The target is the DUF2268 domain-containing putative Zn-dependent protease from Exiguobacterium.

Target sequence: MGGVAAGAYKDAVVLYMDSNFDKDALAYTVAHEYHHLILHDRNKYQMNKLLDSVIIEGKADAFADRVLKDVKAPWDTPMDEKTKKHVAKLIQSGEATYEDLVGGSSQKDIPRWSNYNLGHDILDHYFKLHPDSKIEEWSFKGEADLLKGYRYQKLLH

Starting minibinder sequence: MDDDDFRFIVVRSRDGGRTVYVLSGPFEELPDEALEAAEDSDREVVVIPLETLRRIFFDAFRSGDLEAIRAAMRRLIRALLDVLER

The two are predicted to dock like this:
Amino acid sequence: MGGVAAGAYKDAVVLYMDSNFDKDALAYTVAHEYHHLILHDRNKYQMNKLLDSVIIEGKADAFADRVLKDVKAPWDTPMDEKTKKHVAKLIQSGEATYEDLVGGSSQKDIPRWSNYNLGHDILDHYFKLHPDSKIEEWSFKGEADLLKGYRYQKLLH
Amino acid sequence: MDDDDFRFIVVRSRDGGRTVYVLSGPFEELPDEALEAAEDSDREVVVIPLETLRRIFFDAFRSGDLEAIRAAMRRLIRALLDVLER
């Protein structure tokens, strides 16, 4: 993971860093976590259901991608369509936990970082349909609007 | 905390282990993890204010100007690297 880990709180970002951290991993993680602070400031950082975590992480990655050139998320692990559908079904059914989406589960066939990577895919879909949408617009856009036309919309609805 | 100048909190392990960096406001409001790290002789804590980074970045974000947002992010990252690479 490039020697950087983080968590965001209402008024703070906590960074956990190795002495030999990767500078690109730091840059991406800071940009990602700072977007969480933007949502906190506007009372839009809500984790009431699993889909919330997926969308929040996707938005933060989308932000980092736009403000940093040619830097990839340390947790970037592309999912194939079967896996995306499977994870979406487990979110819908309530069988997946937050810990499953972050850490993965071999028993449930859930890859590590699934909330991040599914969220990123949802935002990629949104930008394909709305290439001129500005950061402030999509940062605060509701989940239903972001999912409109997404292949797994009805599973995540 | 007699001024609102810029503060980051960096917690580093001196033995090459895990380094914790905490972004927080005035010292009295630091998370318990940062306060505990400050008492650990195997760690180093560097305080860098979070509130000022909020102001700089929130102003850029409200502008809606992508280049201003990018410039603000570069300033934040440069400031962090300057502290971490001392």

All structures and changes in binding described here are computed predictions, not measurements.

The first mutant carries V20→I in binder strand 2 and M73→S in helix 3. As a result, a great deal of predicted affinity is lost relative to the starting design. Binder M73 lies against target A31, Y34 and F63, whereas serine contacts only target V67. Binder V20 merely grazes the target, and I20 makes no lasting contact. The likelier culprit is the small polar serine in a hydrophobic site, although paired substitutions cannot be judged separately. The starting design remains the current lead.

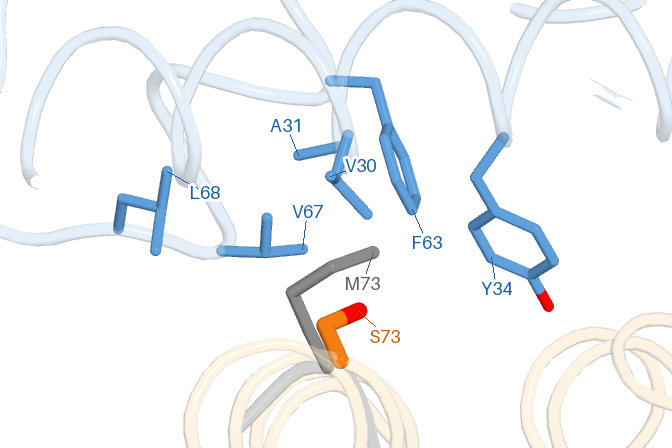
M73→S near target A31, Y34, F63 and V67, with the old side chain gray, the new one orange and target residues blue. Here and below, any dashes link polar atoms that lie close in one sampled model; the description keeps to bonds found in a majority of the models.

Next come R54→A in binder helix 2 and M73→K. This mutant is expected to bind far more weakly than the current lead. It cannot be placed reliably on the target, so we have only the old contacts to reason from. Binder R54 just brushes target Y34, which points suspicion at position 73: lysine is about as long as methionine, but would bring a charge among nonpolar side chains.

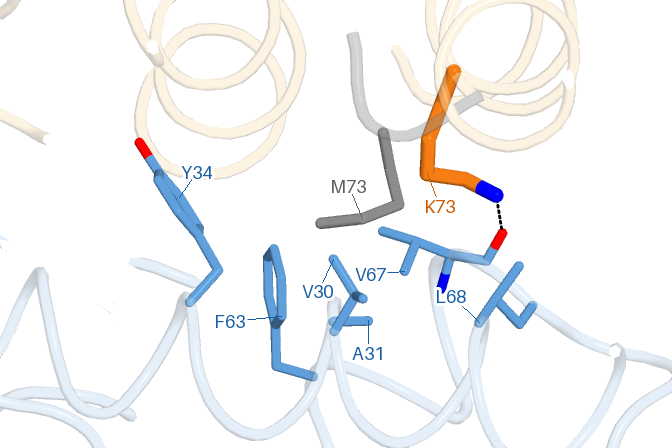
M73→K with target A31, Y34, F63 and V67.

Now take R18→K in a binder loop with F57→A in helix 2. In the prediction, this mutant seems to bind about as strongly as the current lead. Lysine gives up only glancing contacts with target Y16, M17 and D18, and alanine still rests against target Y34, as phenylalanine does. The ring at binder position 57 thus appears dispensable. Neither substitution is kept.

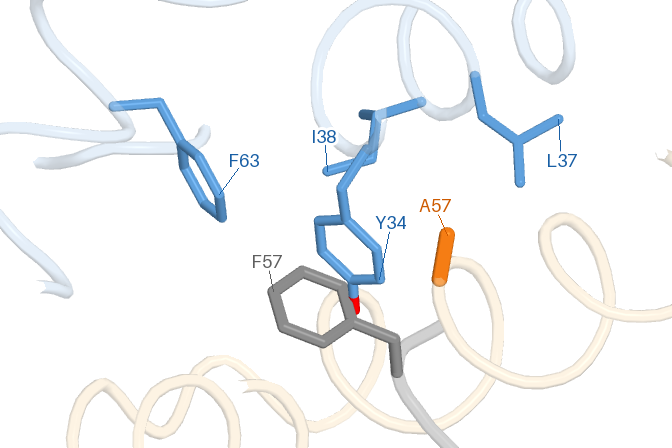
F57→A beside target Y34, L37, I38 and F63.

The following mutant pairs F58→L in binder helix 2 with L81→Q in helix 3. The modeled complex suggests essentially unchanged binding, and the current lead stays. Leucine loses the contact that F58 makes with target D41. Binder L81 nestles among target F21, K23 and L26, while glutamine only skims the last two. New contacts, from binder V47 to target V14 and binder M73 to target V67, may offset these losses.

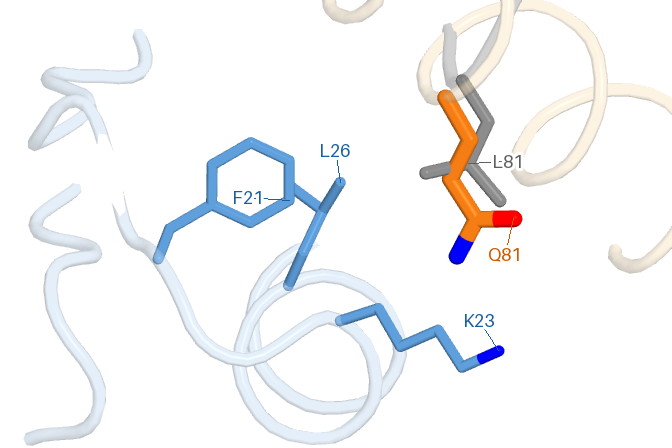
L81→Q beside target F21, K23 and L26.

Consider F57→L together with I69→M in binder helix 3. The complex is predicted to be tighter than that of the current lead. Binder L57 still leans on target Y34 and adds a backbone hydrogen bond to it. At position 69, contact moves from target F63 to I135, and binder V47 meets target V14. Both side chains remain hydrophobic, and their new shapes may let the helices settle more comfortably, though neither can be credited alone. This mutant becomes the current lead.

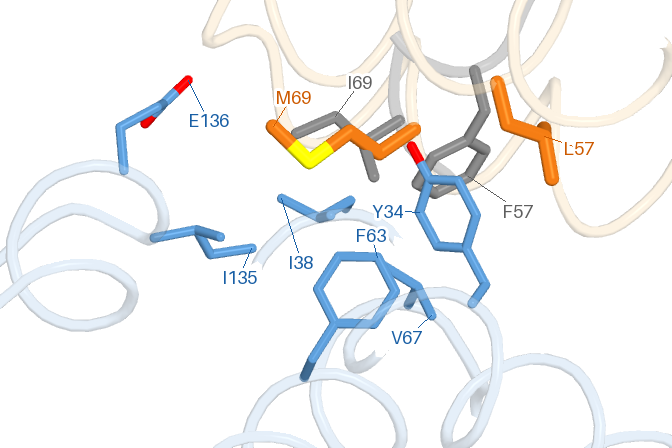
I69→M and F57→L among target Y34, I38, F63 and I135.

Onto that design go F61→H in helix 2 and R70→L in helix 3. The mutant is expected to bind worse than the current lead. Binder F61 is surrounded by target I38, F63, I135, E136 and F140. The more polar histidine leaves this largely hydrophobic cluster and hydrogen bonds to target D41. Leucine at 70 gains nonpolar contacts but cannot make arginine's hydrogen bond to the backbone of target R66. The binder shifts, its R74 takes over that bond, and its L57 loses the bond to target Y34. The new contacts apparently do not repay these losses.

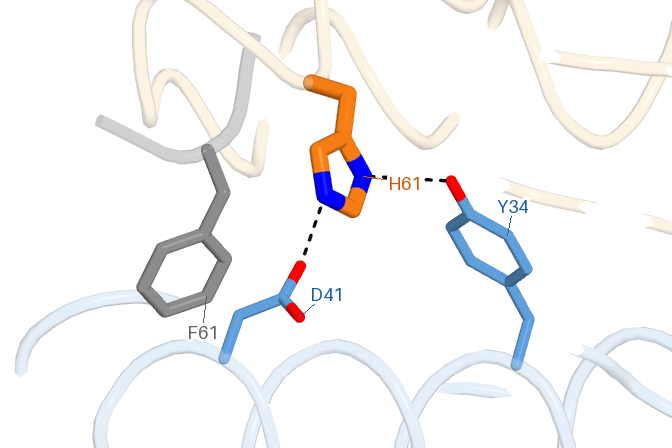
F61→H with target Y34 and D41, the old binder superimposed on the new pose.

Another mutant combines E44→K in binder strand 3 with R70→M. With these substitutions, computed affinity falls below that of the current lead. Residue 44 keeps its main-chain hydrogen bond to target M17. Methionine at 70 still touches target V67 but lacks the bond to the backbone of target R66, and binder L76 and L80 lose contact with target V30. Both mutants lacking R70 fare worse, which suggests that its hydrogen bond matters, although neither isolates it.

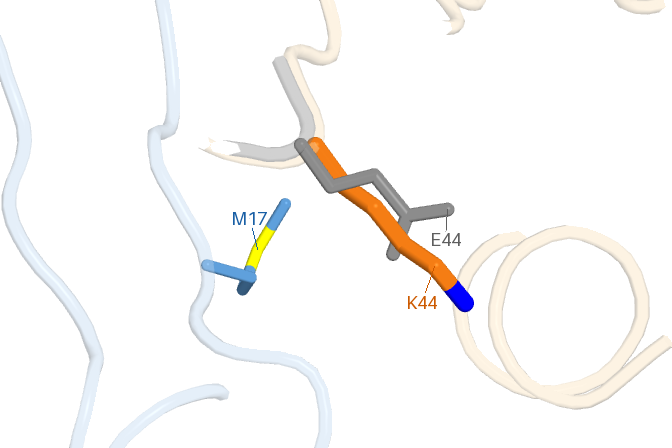
E44→K beside target M17.

We turn to I48→Q in binder strand 3 and L80→G in helix 3. This mutant is predicted to show weaker binding than the current lead. Binder I48 pairs its backbone with target V13 and lays its side chain on target L15, while binder L80 touches target V30. Neither replacement holds a stable contact. The binder moves, also losing the hydrogen bond from its E44 to target M17 and the salt bridge from its R43 to target D18. Isoleucine favors strands and glycine tends to destabilize helices, so either substitution could contribute.

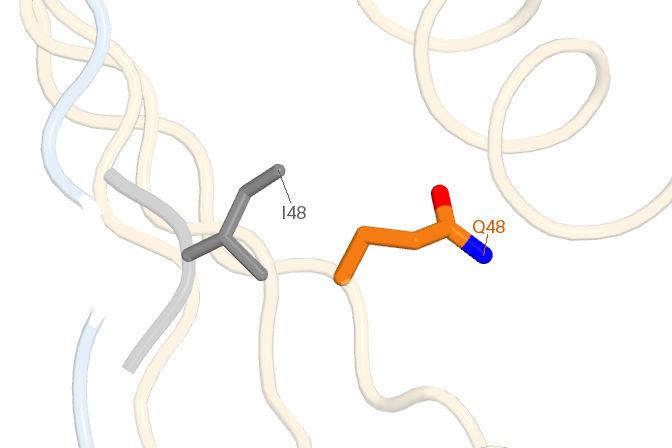
I48→Q, with the old binder superimposed on the new pose.

The next pair is E44→F and R54→E. The mutant appears, as modeled, to bind about as strongly as the current lead. Phenylalanine preserves the main-chain bond to target M17 and adds packing against target M17, S19 and F21. Glutamate forfeits the salt bridge that binder R54 forms with target D41 in the current lead. A gain and a loss may cancel, or both may be small. Neither substitution is carried forward.

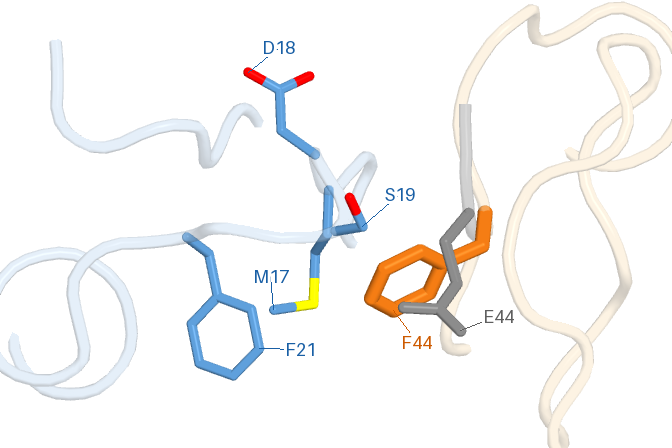
E44→F beside target M17, D18, S19 and F21.

Now binder helix 2 receives L50→K and F58→D. Modeling suggests that the pair tightens binding relative to the current lead. Lysine retains leucine's contacts with target D11 and L37, including the main-chain bond to D11. It also lies along target K10 and A12 and hydrogen bonds to the backbone of target Y9 and K10. Its hydrocarbon stem can plausibly stand in for leucine while its amine reaches carbonyl oxygens.

Aspartate at 58 trades packing against target Y34, L37, I38 and D41 for backbone and side-chain hydrogen bonds to Y34, at the possible cost of a negative charge near D41. Meanwhile binder L57 loses its bond to target Y34, and binder M69 moves from target I135 to Y34 and F63. The credit belongs to the pair, and this mutant becomes the current lead.

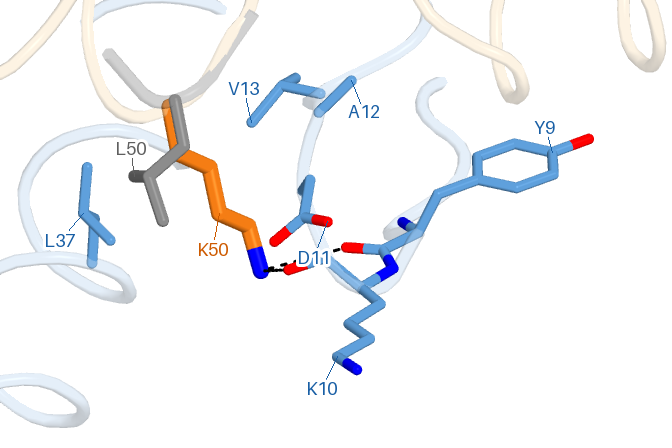
L50→K with target Y9, K10, D11, A12 and L37.

Take next P49→Y in binder strand 3 with M73→V. This mutant and the current lead are predicted to bind about equally well. Tyrosine, like proline, only grazes target D11 and A12. Valine keeps the contact with target V67 but no longer reaches A31 or F63, while binder P31 and A34 pick up target Y9 and V14, respectively. A smaller residue at 73 may be tolerable if it is nonpolar, though the serine and lysine mutants have a different background. The current lead is unchanged.

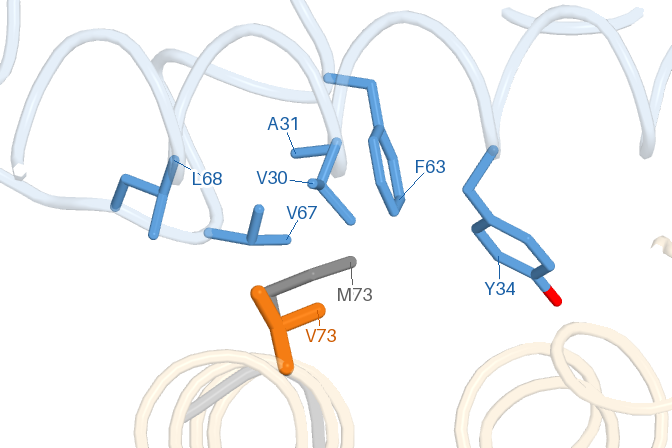
M73→V near target A31, Y34, F63 and V67.

The following mutant has E33→R in binder helix 1 and K50→P. As a result, predicted affinity drops relative to the current lead. Arginine loses glutamate's contact with target Y9, and proline keeps none of lysine's interactions with target Y9 through A12 or L37. Proline has neither a backbone NH nor a side-chain amine to donate hydrogen bonds, which offers a likely explanation, though residue 33 may share the blame.

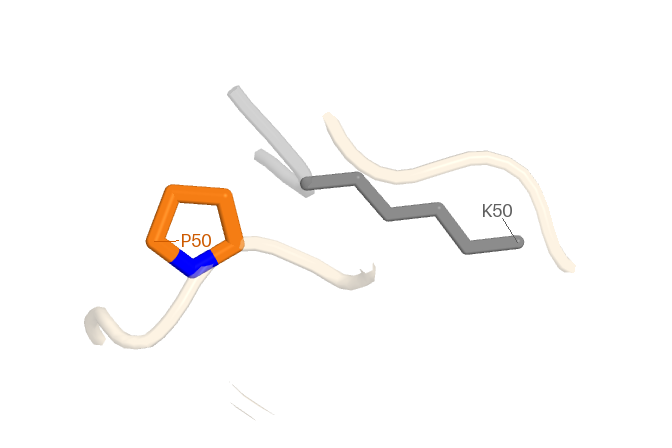
K50→P, with the old binder superimposed on the new pose.

Consider E33→F with M73→W. This mutant is expected to show weaker binding than the current lead. Yet phenylalanine touches target V14 as well as Y9, and tryptophan adds target V30 and Y34 to methionine's partners. These local contacts do not explain the result. One possibility is that the bulky indole crowds its neighbors, since binder M69 leaves target Y34 and F63 for I135, and binder D58 loses its backbone bond to target Y34.

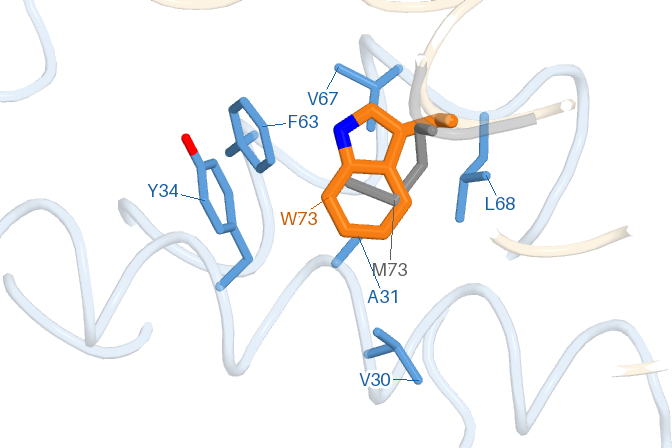
M73→W among target V30, A31, Y34, F63 and V67.

Next are V46→R in binder strand 3 and L53→W in helix 2. The modeled complex points to looser binding than the current lead's. Binder V46 meets target L15 through both a main-chain bond and its side chain, and binder L53 sits against target V13 and L37. Neither replacement finds a lasting contact, and the binder shifts, giving up contacts with target Y9, Y16 and M17. These nonpolar sites probably have little room for a long charged chain or a large ring.

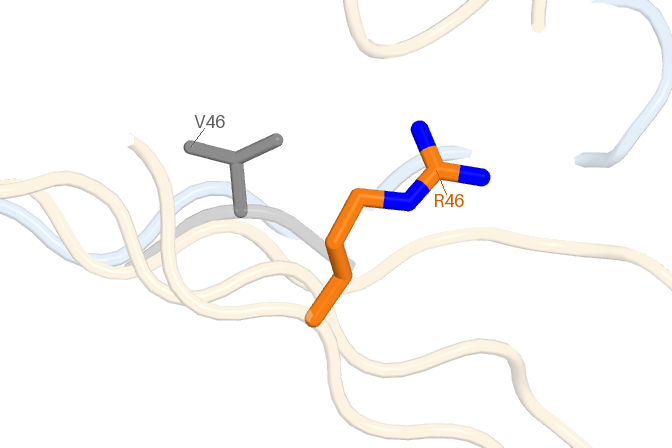
V46→R, with the old binder superimposed on the new pose.

Now pair E36→T in binder helix 1 with E44→V. The computed complex is about as tight as that of the current lead. Position 36 has no stable target contact in either form. Valine keeps the main-chain bond to target M17 and adds side-chain contact with it. That bond survives with glutamate, lysine, phenylalanine and valine, so position 44 seems to contribute mainly through its backbone. Neither substitution is kept.

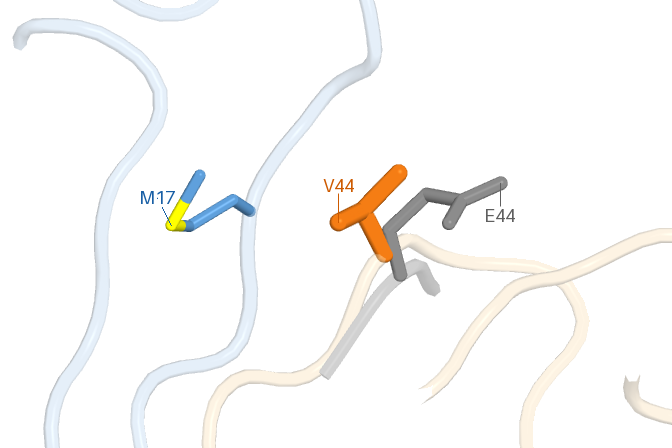
E44→V beside target M17.

The best design overall carries L50→K, F57→L, F58→D and I69→M. It is predicted to bind far better than the starting design, with a confidently modeled interface.

Final sequence: MDDDDFRFIVVRSRDGGRTVYVLSGPFEELPDEALEAAEDSDREVVVIPKETLRRILDDAFRSGDLEAMRAAMRRLIRALLDVLER

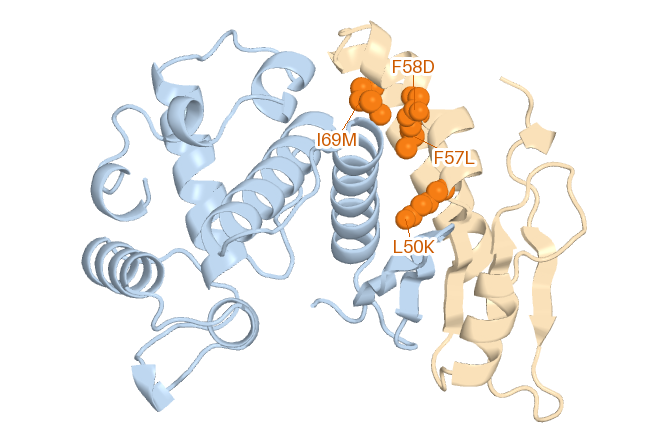
The whole final complex, with the target pale blue, the binder pale orange and the side chains that differ from the start as orange spheres.

What does this target want? The predictions favor a binder strand whose positions 44, 46 and 48 pair with the backbone of target M17, L15 and V13. The side chain at 44 can vary, while branched hydrophobic residues appear to suit 46 and 48. In binder helix 2, they favor lysine at 50 to reach the backbone of target Y9 and K10, leucine at 53 against target V13 and L37, and leucine at 57 with aspartate at 58 to give target Y34 both packing and hydrogen bonds.

They also favor a hydrophobic group of binder F61, M69 and M73 around target F63, with binder R70 bonding to the backbone of target R66. The things to avoid, each inferred from paired substitutions, are polar, charged or very bulky residues at binder position 73, a polar residue at 61, loss of the hydrogen bond donor at 70, proline at 50, glycine at 80, and long polar or oversized side chains at 46, 48 and 53.